The target, a thioredoxin family protein from Actinomycetota: MEITLQYFDGCPNWTTVERQLTELISGRPDLTLRRELVATAEQAERIGFRGSPSILVDGIDPFAYPNAPVGLACRIYATPAGPAGAPTKAQLREVLGDV

The starting binder, a nanobody (VHH): EVQLVESGGGLVQPGGSLRLSCAASGFTFSDYLMSWVRQAPGKGLEWVATISQDSHFIDYVDSVKGRFTISRDNAKKSLYLQMNSLRAEDTAVYYCAALDLNKETEPGHYNYRGQGTLVTVSS

Predicted structure:
Amino acid sequence: MEITLQYFDGCPNWTTVERQLTELISGRPDLTLRRELVATAEQAERIGFRGSPSILVDGIDPFAYPNAPVGLACRIYATPAGPAGAPTKAQLREVLGDV
Amino acid sequence: EVQLVESGGGLVQPGGSLRLSCAASGFTFSDYLMSWVRQAPGKGLEWVATISQDSHFIDYVDSVKGRFTISRDNAKKSLYLQMNSLRAEDTAVYYCAALDLNKETEPGHYNYRGQGTLVTVSS
């Protein structure tokens, strides 16, 4: 199972997600983490980038919501404590699964 | 000067309704996520609801889902909260808050917040 972290350097939240994903996949040889920098608005449009950070599980975005804008911007995540720039670690754990 | 001015608070019986408004000035309203947050007596701030710039992202704290509706009018630089089926636990000062995720990354932190409007739900 391949996990892709798509990120834009202008949004600081991707570094926290990278660290948490690295921890969560530790000891899981069935999981691999790939990083993909999205550097330009043209690239964002071409790949359908819904903002930084985006997390793809085998190419599918488990946090997708309808009509999320494509662009070189910070992404909104719904959390129990309100809007945030990244999912919680618990939310990340859920999408990676245990088995 | 940035201003967020809340209005529409008051005293209401349980099961009643209120509509809160927030008038914004001094910043580009359409560029910001807008939230309602509240503070019950002796408690910390609690996030209530958020609406994105284009209104396509809307979310609520679980305790108000189905009872409260957030909306915005970018042309009028205004934020609204329709509160129905009010309960005693909804008693709080309600604040209008603005958030730009490019600038503020910590959950529960906001770039701007108003002075609040008091909602009291009491029989």
């Amino acid at each position: 199972m391949e996990i892709t972290l798509q990120y834009f350097d202008g949004c600081p939240n991707w570094t926290t997600v990278e660290r948490q994903l690295t921890e969560l996949i530790s000891g899981r040889p069935d999981l691999t983490l790939r990083r993909e920098l999205v550097a330009t608005a043209e690239q964002a449009e071409r790949i359908g980038f819904r903002g930084s950070p985006s997390i793809l599980v085998d190419g599918i975005d488990p946090f997708a919501y309808p009509n999320a804008p494509v662009g070189l911007a910070c992404r909104i995540y719904a959390t129990p404590a309100g809007p945030a720039g990244a999912p919680t670690k618990a939310q990340l754990r859920e999408v990676l699964g245990d088995v | 000067e940035v201003q967020l001015v809340e209005s529409g608070g008051g005293l209401v019986q349980p099961g009643g309704s209120l509509r809160l408004s927030c008038a914004a000035s001094g910043f580009t309203f359409s560029d910001y996520l807008m939230s309602w947050v509240r503070q019950a007596p002796g408690k910390g701030l609690e996030w209530v609801a958020t609406i994105s710039q284009d209104s396509h992202f809307i979310d609520y704290v679980d305790s108000v889902k189905g009872r409260f509706t957030i909306s915005r009018d970018n042309a009028k630089k205004s934020l609204y909260l329709q509160m129905n089926s009010l309960r005693a636990e909804d008693t709080a000062v309600y604040y209008c808050a603005a958030l730009d995720l490019n600038k503020e990354t910590e959950p529960g932190h906001y770039n701007y917040r108003g002075q609040g409007t008091l909602v009291t739900v009491s029989s």

The site combines the target's helical residues P12, N13, T15 and T16 with loop residues, among them G10, Y65, N67, P69 and most of the stretch from C74 to T88. At the start, the binder's L33, F57 and L101 gather around target I76, while its W47 and T50 meet target P83. Binder H56 lies against target N67, and binder T105 against target P12.

Numbering runs sequentially along each chain and follows no antibody scheme. All structures and binding effects here are model predictions, so experiments might tell a different story.

## Round 1: L99M

What does L99M, in the binder's CDR3, do? It leaves predicted affinity about the same, so the starting sequence remains the working design.

Leucine only grazes target P83, whereas the more flexible methionine rests against it. Binder L33 also reaches P83 and binder P107 meets target A84, while binder H56 leaves target N67. The extra packing brings no clear net benefit.

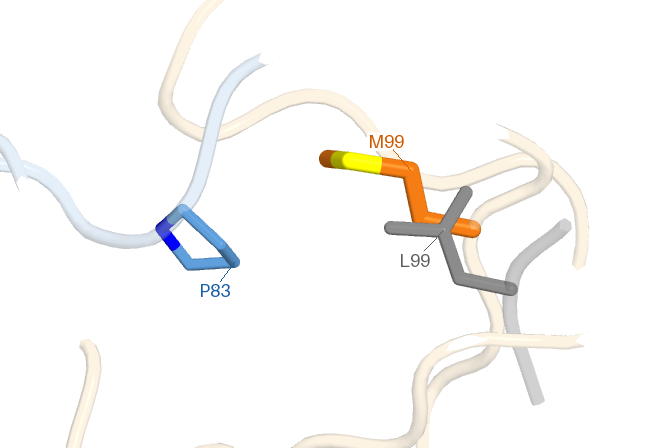
L99M beside target P83, with the old side chain in gray, the new one in orange and the target in blue. Throughout, dashed lines are the polar contacts of just the one model drawn; the text goes by what most predictions agree on, which may be fewer bonds.

## Round 2: H56D

How does a negative charge fare in CDR2, through H56D? The modelled interaction hardly changes, and histidine stays.

The histidine's contact with target N67 gives way to a faint touch between aspartate and target P69. This suggests that the N67 contact contributes little.

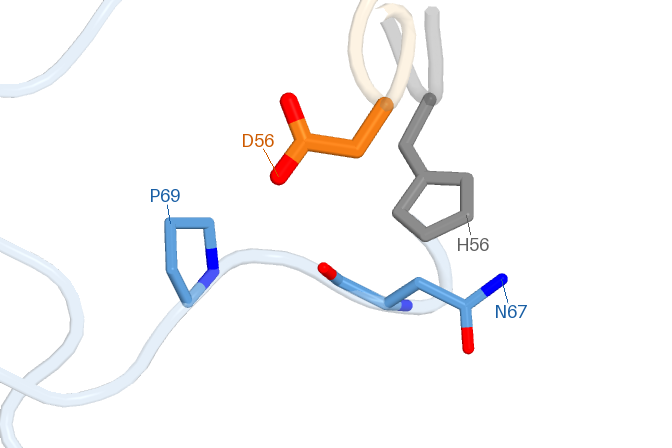
H56D with target N67 and P69.

## Round 3: N102R

What happens when N102R puts a long, positive side chain in CDR3? The mutation is expected to enhance affinity and joins the working design.

Asparagine only skims target C11 and C74, but arginine packs against C74, plausibly thanks to its longer hydrocarbon stem. Nearby, binder L101 gains a backbone hydrogen bond to target N13 and its own contact with C74, and binder E104 meets target P12. Binder H56 loses target N67. The benefit may therefore be spread along CDR3.

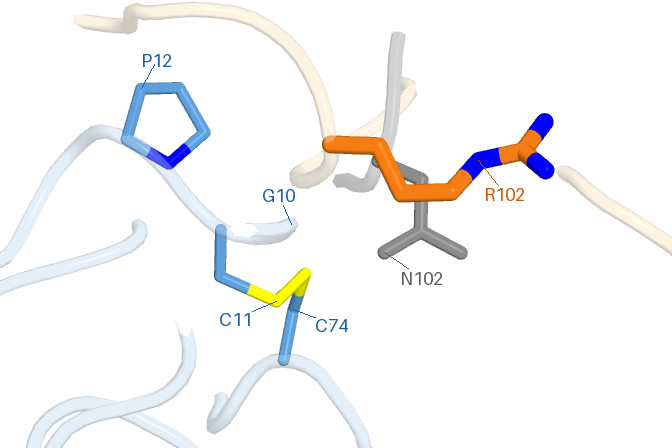
N102R with target G10, C11, P12 and C74.

## Round 4: H56N

Does a neutral amide in CDR2, from H56N, make a difference? There is no clear predicted gain or loss, and the mutation is set aside.

Histidine now has no stable partner, and asparagine merely brushes target Y65, N67 and P69. Binder L101 loses its contact with target C74, at no evident cost.

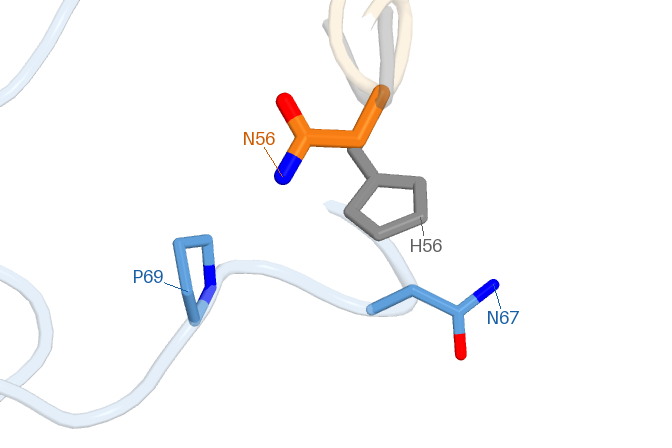
H56N with target N67 and P69.

## Round 5: E104T

What comes of E104T, which removes a negative charge from CDR3? It is expected neither to help nor to hurt, so glutamate stays.

Glutamate lies against target P12, which the shorter threonine scarcely reaches. Either the charge matters little, or the benefit of removing it is offset by poorer packing.

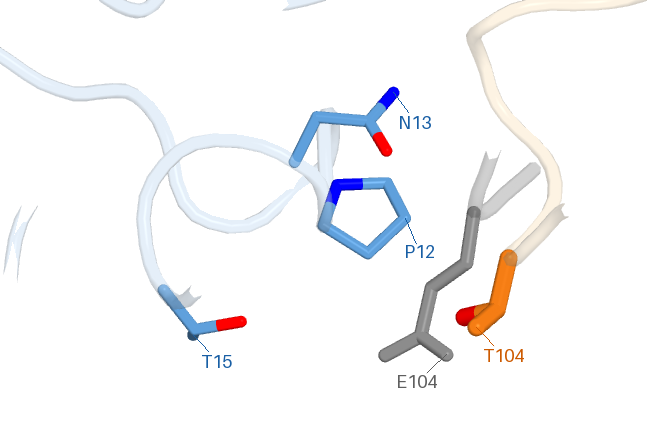
E104T with target P12, N13 and T15.

## Round 6: E104I

And a hydrophobic residue at the same position, with E104I? The modelled interaction gets much stronger, and the working design now carries N102R and E104I.

Isoleucine keeps the contact with target P12, offering a nonpolar surface to the proline ring. Its neighbour T105 gains hydrogen bonds to target N13 and the backbone of target G85, plus contact with target A84. Binder L101 slips off target G85, and binder R102 eases away from target C74. Since threonine also removes the charge, the likelier explanation is hydrophobic packing together with a better-seated T105.

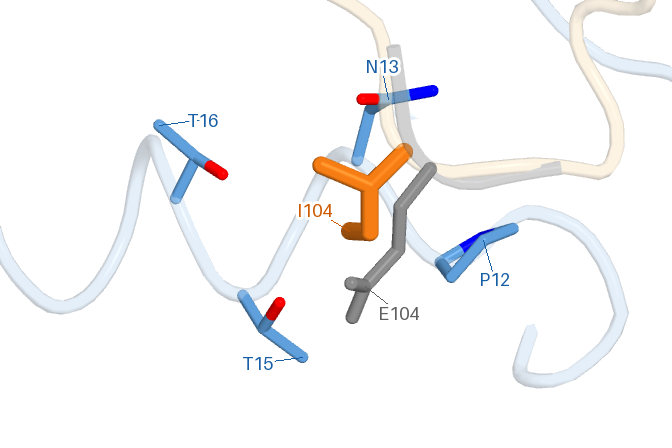
E104I with target P12, N13, T15 and T16.

## Round 7: L99R

How does the complex respond to L99R, a positive charge early in CDR3? The result is a large predicted loss, and leucine is kept.

In the working design, leucine now rests on target P83. Arginine trades that for a hydrogen bond to the proline's backbone. Binder F57 and L101 pick up some packing, but L101 loses its hydrogen bond to target N13 and its contact with target C74, and binder L33 leaves P83. The new bond probably cannot repay the cost of placing a charge in nonpolar surroundings.

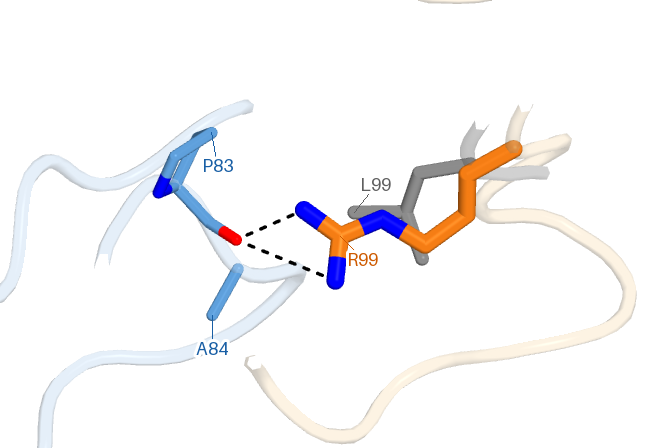
L99R with target P83 and A84.

## Round 8: R102F

What if R102F swaps the CDR3 arginine for an aromatic ring? This is predicted to destabilize the complex greatly, so arginine remains.

Arginine at this stage only grazes target G10, P12 and C74, while phenylalanine packs against target C11 and C74. Binder T105 loses target A84. The rigid ring may disturb the loop, but the contacts do not explain so large an effect.

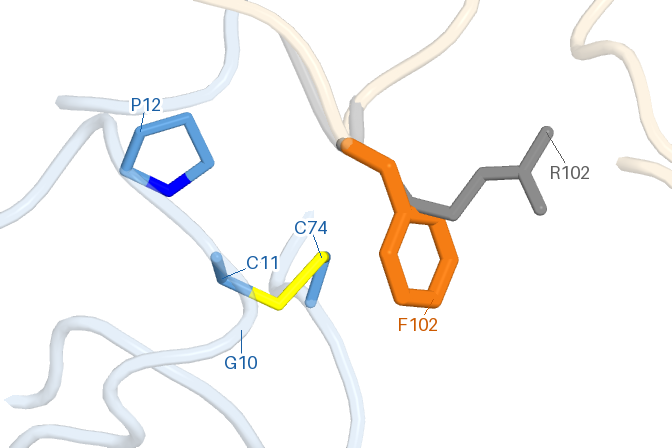
R102F with target G10, C11, P12 and C74.

## Round 9: L99I

What is the effect of exchanging isomers in CDR3, with L99I? It is expected to reduce affinity and is not adopted.

Isoleucine retains little of leucine's contact with target P83. Binder T105 loses its side-chain hydrogen bond to target N13 and its contact with target A84, and binder P107 leaves target T79. The two side chains are equal in size, so branching next to the backbone seems to be the difficulty.

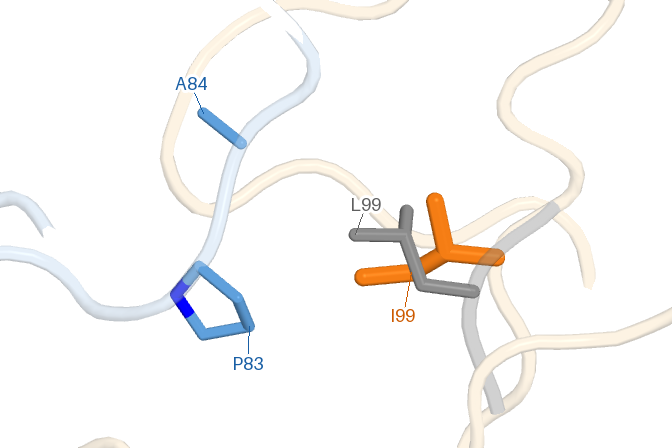
L99I with target P83 and A84.

## Round 10: L33V

What does a shorter side chain in CDR1, from L33V, bring? A predicted gain, and the mutation enters the working design.

Leucine touches target I76 and P83, whereas valine keeps only I76. Meanwhile, binder F57 gains contact with target A78. The smaller residue may give its neighbours room to settle while still presenting a hydrophobic face to I76.

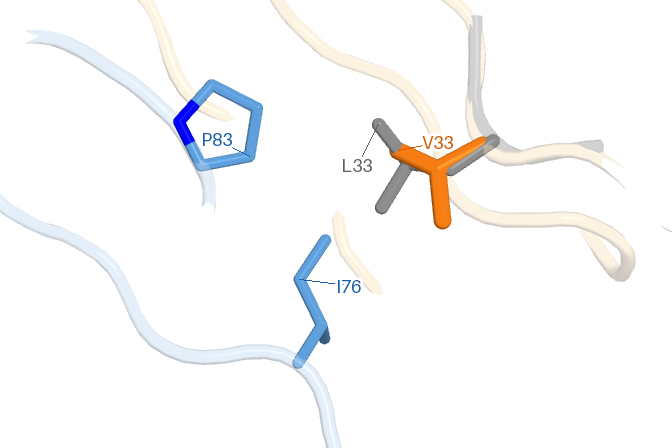
L33V with target I76 and P83.

## Round 11: R102D

How does reversing a CDR3 charge with R102D turn out? The modelled interaction gets much weaker, and arginine stays.

In the working design, arginine is again packed against target C74. The short aspartate hardly reaches that residue or target P12. Binder T105 loses its side-chain hydrogen bond to target N13, although binder P107 gains target A81. Shorter reach and opposite charge could both contribute.

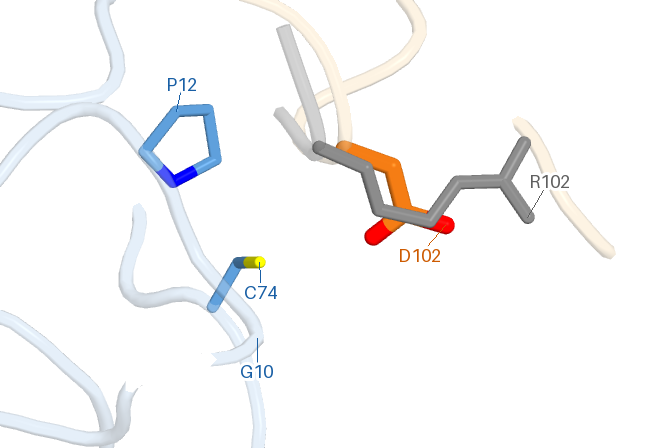
R102D with target G10, P12 and C74.

## Round 12: T105Q

What about a longer polar residue in CDR3, through T105Q? It is expected to hurt, so threonine is retained.

Both residues touch target A84, bond to the backbone of target G85, and use their own backbone to bond to target N13. Glutamine adds a hydrogen bond to the backbone of target P83 but lacks threonine's side-chain bond to N13, and binder P107 loses target T79. The short hydroxyl side chain appears better matched to this spot.

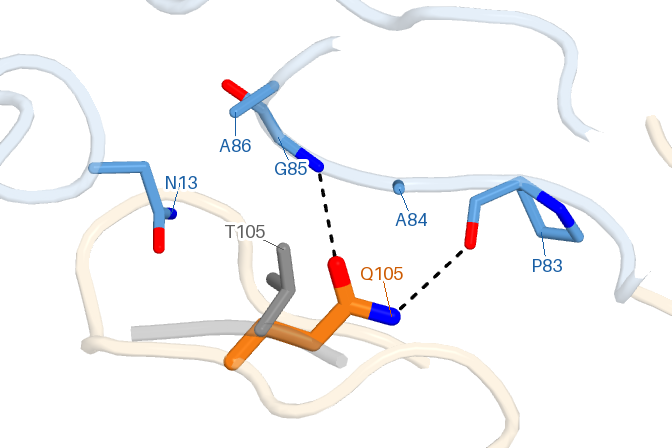
T105Q with target N13, P83, A84, G85 and A86.

## Round 13: F57M

Does it matter if F57M replaces a CDR2 ring with a flexible chain? Predicted affinity holds roughly level, and phenylalanine stays.

Methionine covers the same target residues, Y65, I76 and A78. An aromatic ring is apparently not required to occupy this patch.

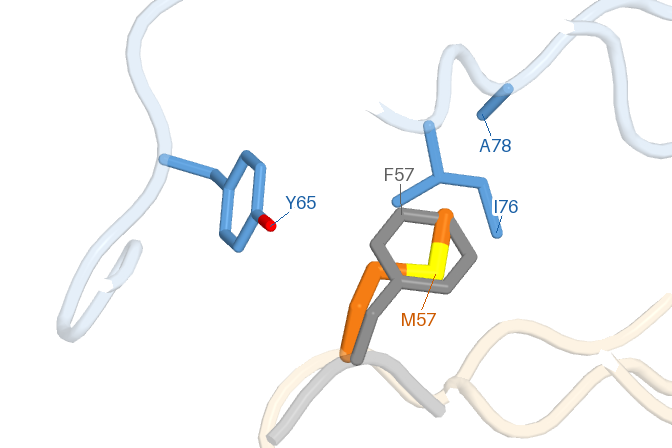
F57M with target Y65, I76 and A78.

## Round 14: L101I

What follows when L101I moves a side-chain branch in CDR3? Affinity is expected to fall sharply, and the working design keeps leucine.

Isoleucine preserves the backbone hydrogen bond to target N13 and the contact with target I76, but exchanges target C74 for A84 and G85. Binder K103 and T105 lose their backbone bonds to N13, and binder I104 leaves target P12. Instead, I104 and T105 bond to the G85 backbone, and T105 touches target T16. A small change in shape seems to shift the loop into a less favorable position.

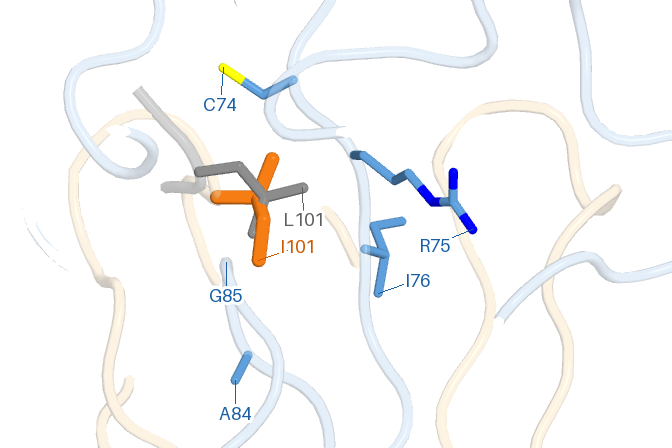
L101I with target C74, R75, I76, A84 and G85.

## Round 15: L99W

How does a large aromatic residue do in CDR3, with L99W? It is predicted to destabilize the complex severely and is left out.

Tryptophan keeps leucine's contact with target P83 and extends to target A84. Binder T105, however, loses A84, its side-chain hydrogen bond to target N13 and its bond to the backbone of target G85. The bulky ring probably crowds T105 out of place.

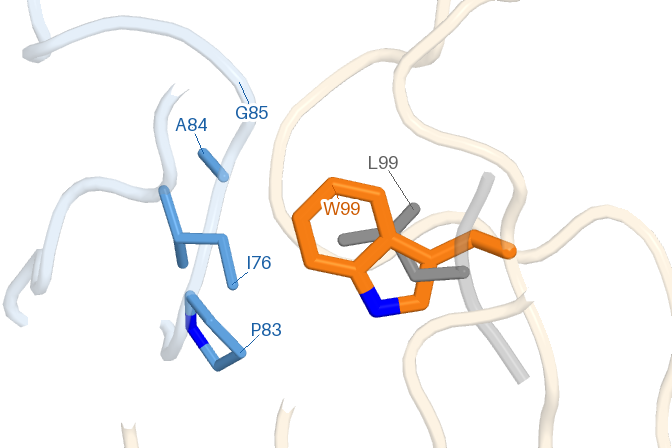
L99W with target I76, P83, A84 and G85.

## Round 16: Y110D

What does Y110D do, farther along CDR3? The modelled interaction gets weaker, so tyrosine remains.

Tyrosine lies against target P83, while aspartate finds no lasting contact, and binder T105 loses target A84. Aromatic rings often pair well with proline, and a small charged group is likely a poor substitute.

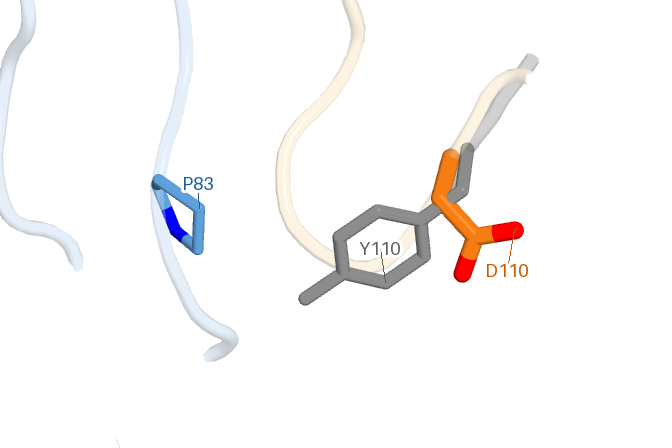
Y110D with target P83.

## Round 17: K103H

What happens when K103H exchanges a CDR3 lysine for histidine? A large predicted loss follows, and lysine is kept.

Lysine bonds to target N13 through its backbone, whereas histidine makes no consistent contact. Binder T105 loses its own backbone bond to N13 and its contact with target A84, and binder I104 leaves target P12. New packing by binder H56, L101 and T105 does not compensate. The side chain at 103 may matter through its influence on loop shape.

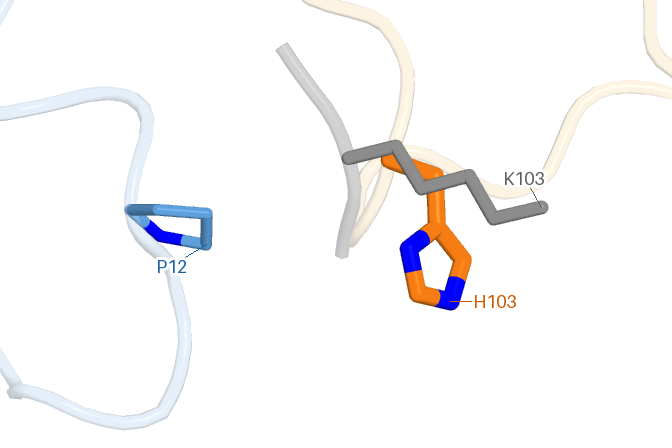
K103H with target P12.

## Round 18: F57R

How does a positive charge fare in CDR2, through F57R? The complex is predicted to be about as stable as before, and phenylalanine stays.

Arginine maintains the contacts with target Y65 and I76 but gives up target A78. Its long stem may stand in for the ring, much as methionine does.

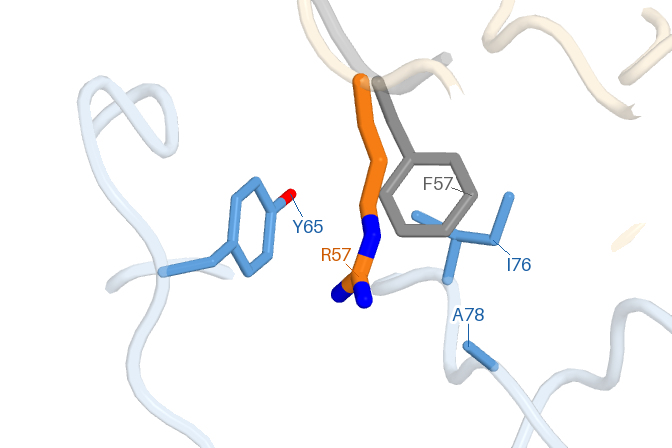
F57R with target Y65, I76 and A78.

## The resulting design

The best design overall carries L33V, N102R and E104I, a large predicted gain over the start, and its interface is modelled with confidence.

Its sequence: EVQLVESGGGLVQPGGSLRLSCAASGFTFSDYVMSWVRQAPGKGLEWVATISQDSHFIDYVDSVKGRFTISRDNAKKSLYLQMNSLRAEDTAVYYCAALDLRKITEPGHYNYRGQGTLVTVSS

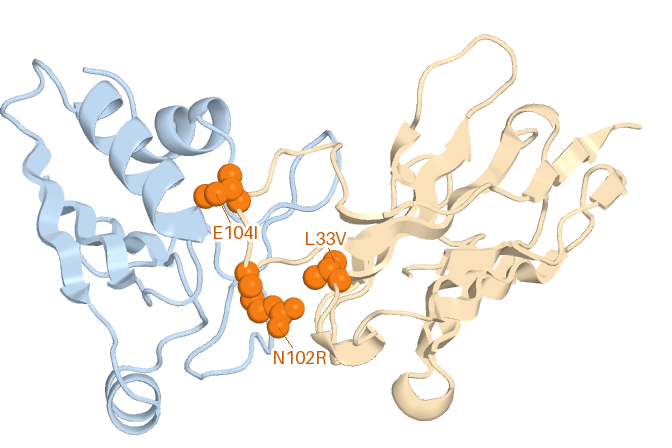
The whole final complex, with the target in pale blue, the binder in pale orange and the side chains changed by L33V, N102R and E104I as orange spheres.

## What does this target want from a binder?

The predictions favor a CDR3 that holds target N13 with hydrogen bonds from the backbones of L101, K103 and T105. Among the residues tried, they prefer leucine at 101, lysine at 103 and threonine at 105, which also bonds to N13 through its side chain and to the backbone of target G85. Beside these, they favor hydrophobic isoleucine at 104 against target P12 and long, flexible arginine at 102 near target C74.

Packing around two nonpolar target residues supplies much of the rest. Target P83 is met by binder W47, T50, L99 and Y110, with leucine or methionine suiting 99 and tyrosine preferred to aspartate at 110. Target I76 is met by binder V33, F57 and L101, with valine favored over leucine at 33. Position 57 also accepts methionine or arginine, and 56 tolerates aspartate or asparagine. Binder W47, T50 and P107 touch the target, but their preferences are untested.

The predictions disfavor arginine, tryptophan or isoleucine at 99, isoleucine at 101, phenylalanine or aspartate at 102, histidine at 103 and glutamine at 105. Most of these mutations create some new contact, yet most also break a hydrogen bond to target N13. Added contacts look most promising when they leave that network intact.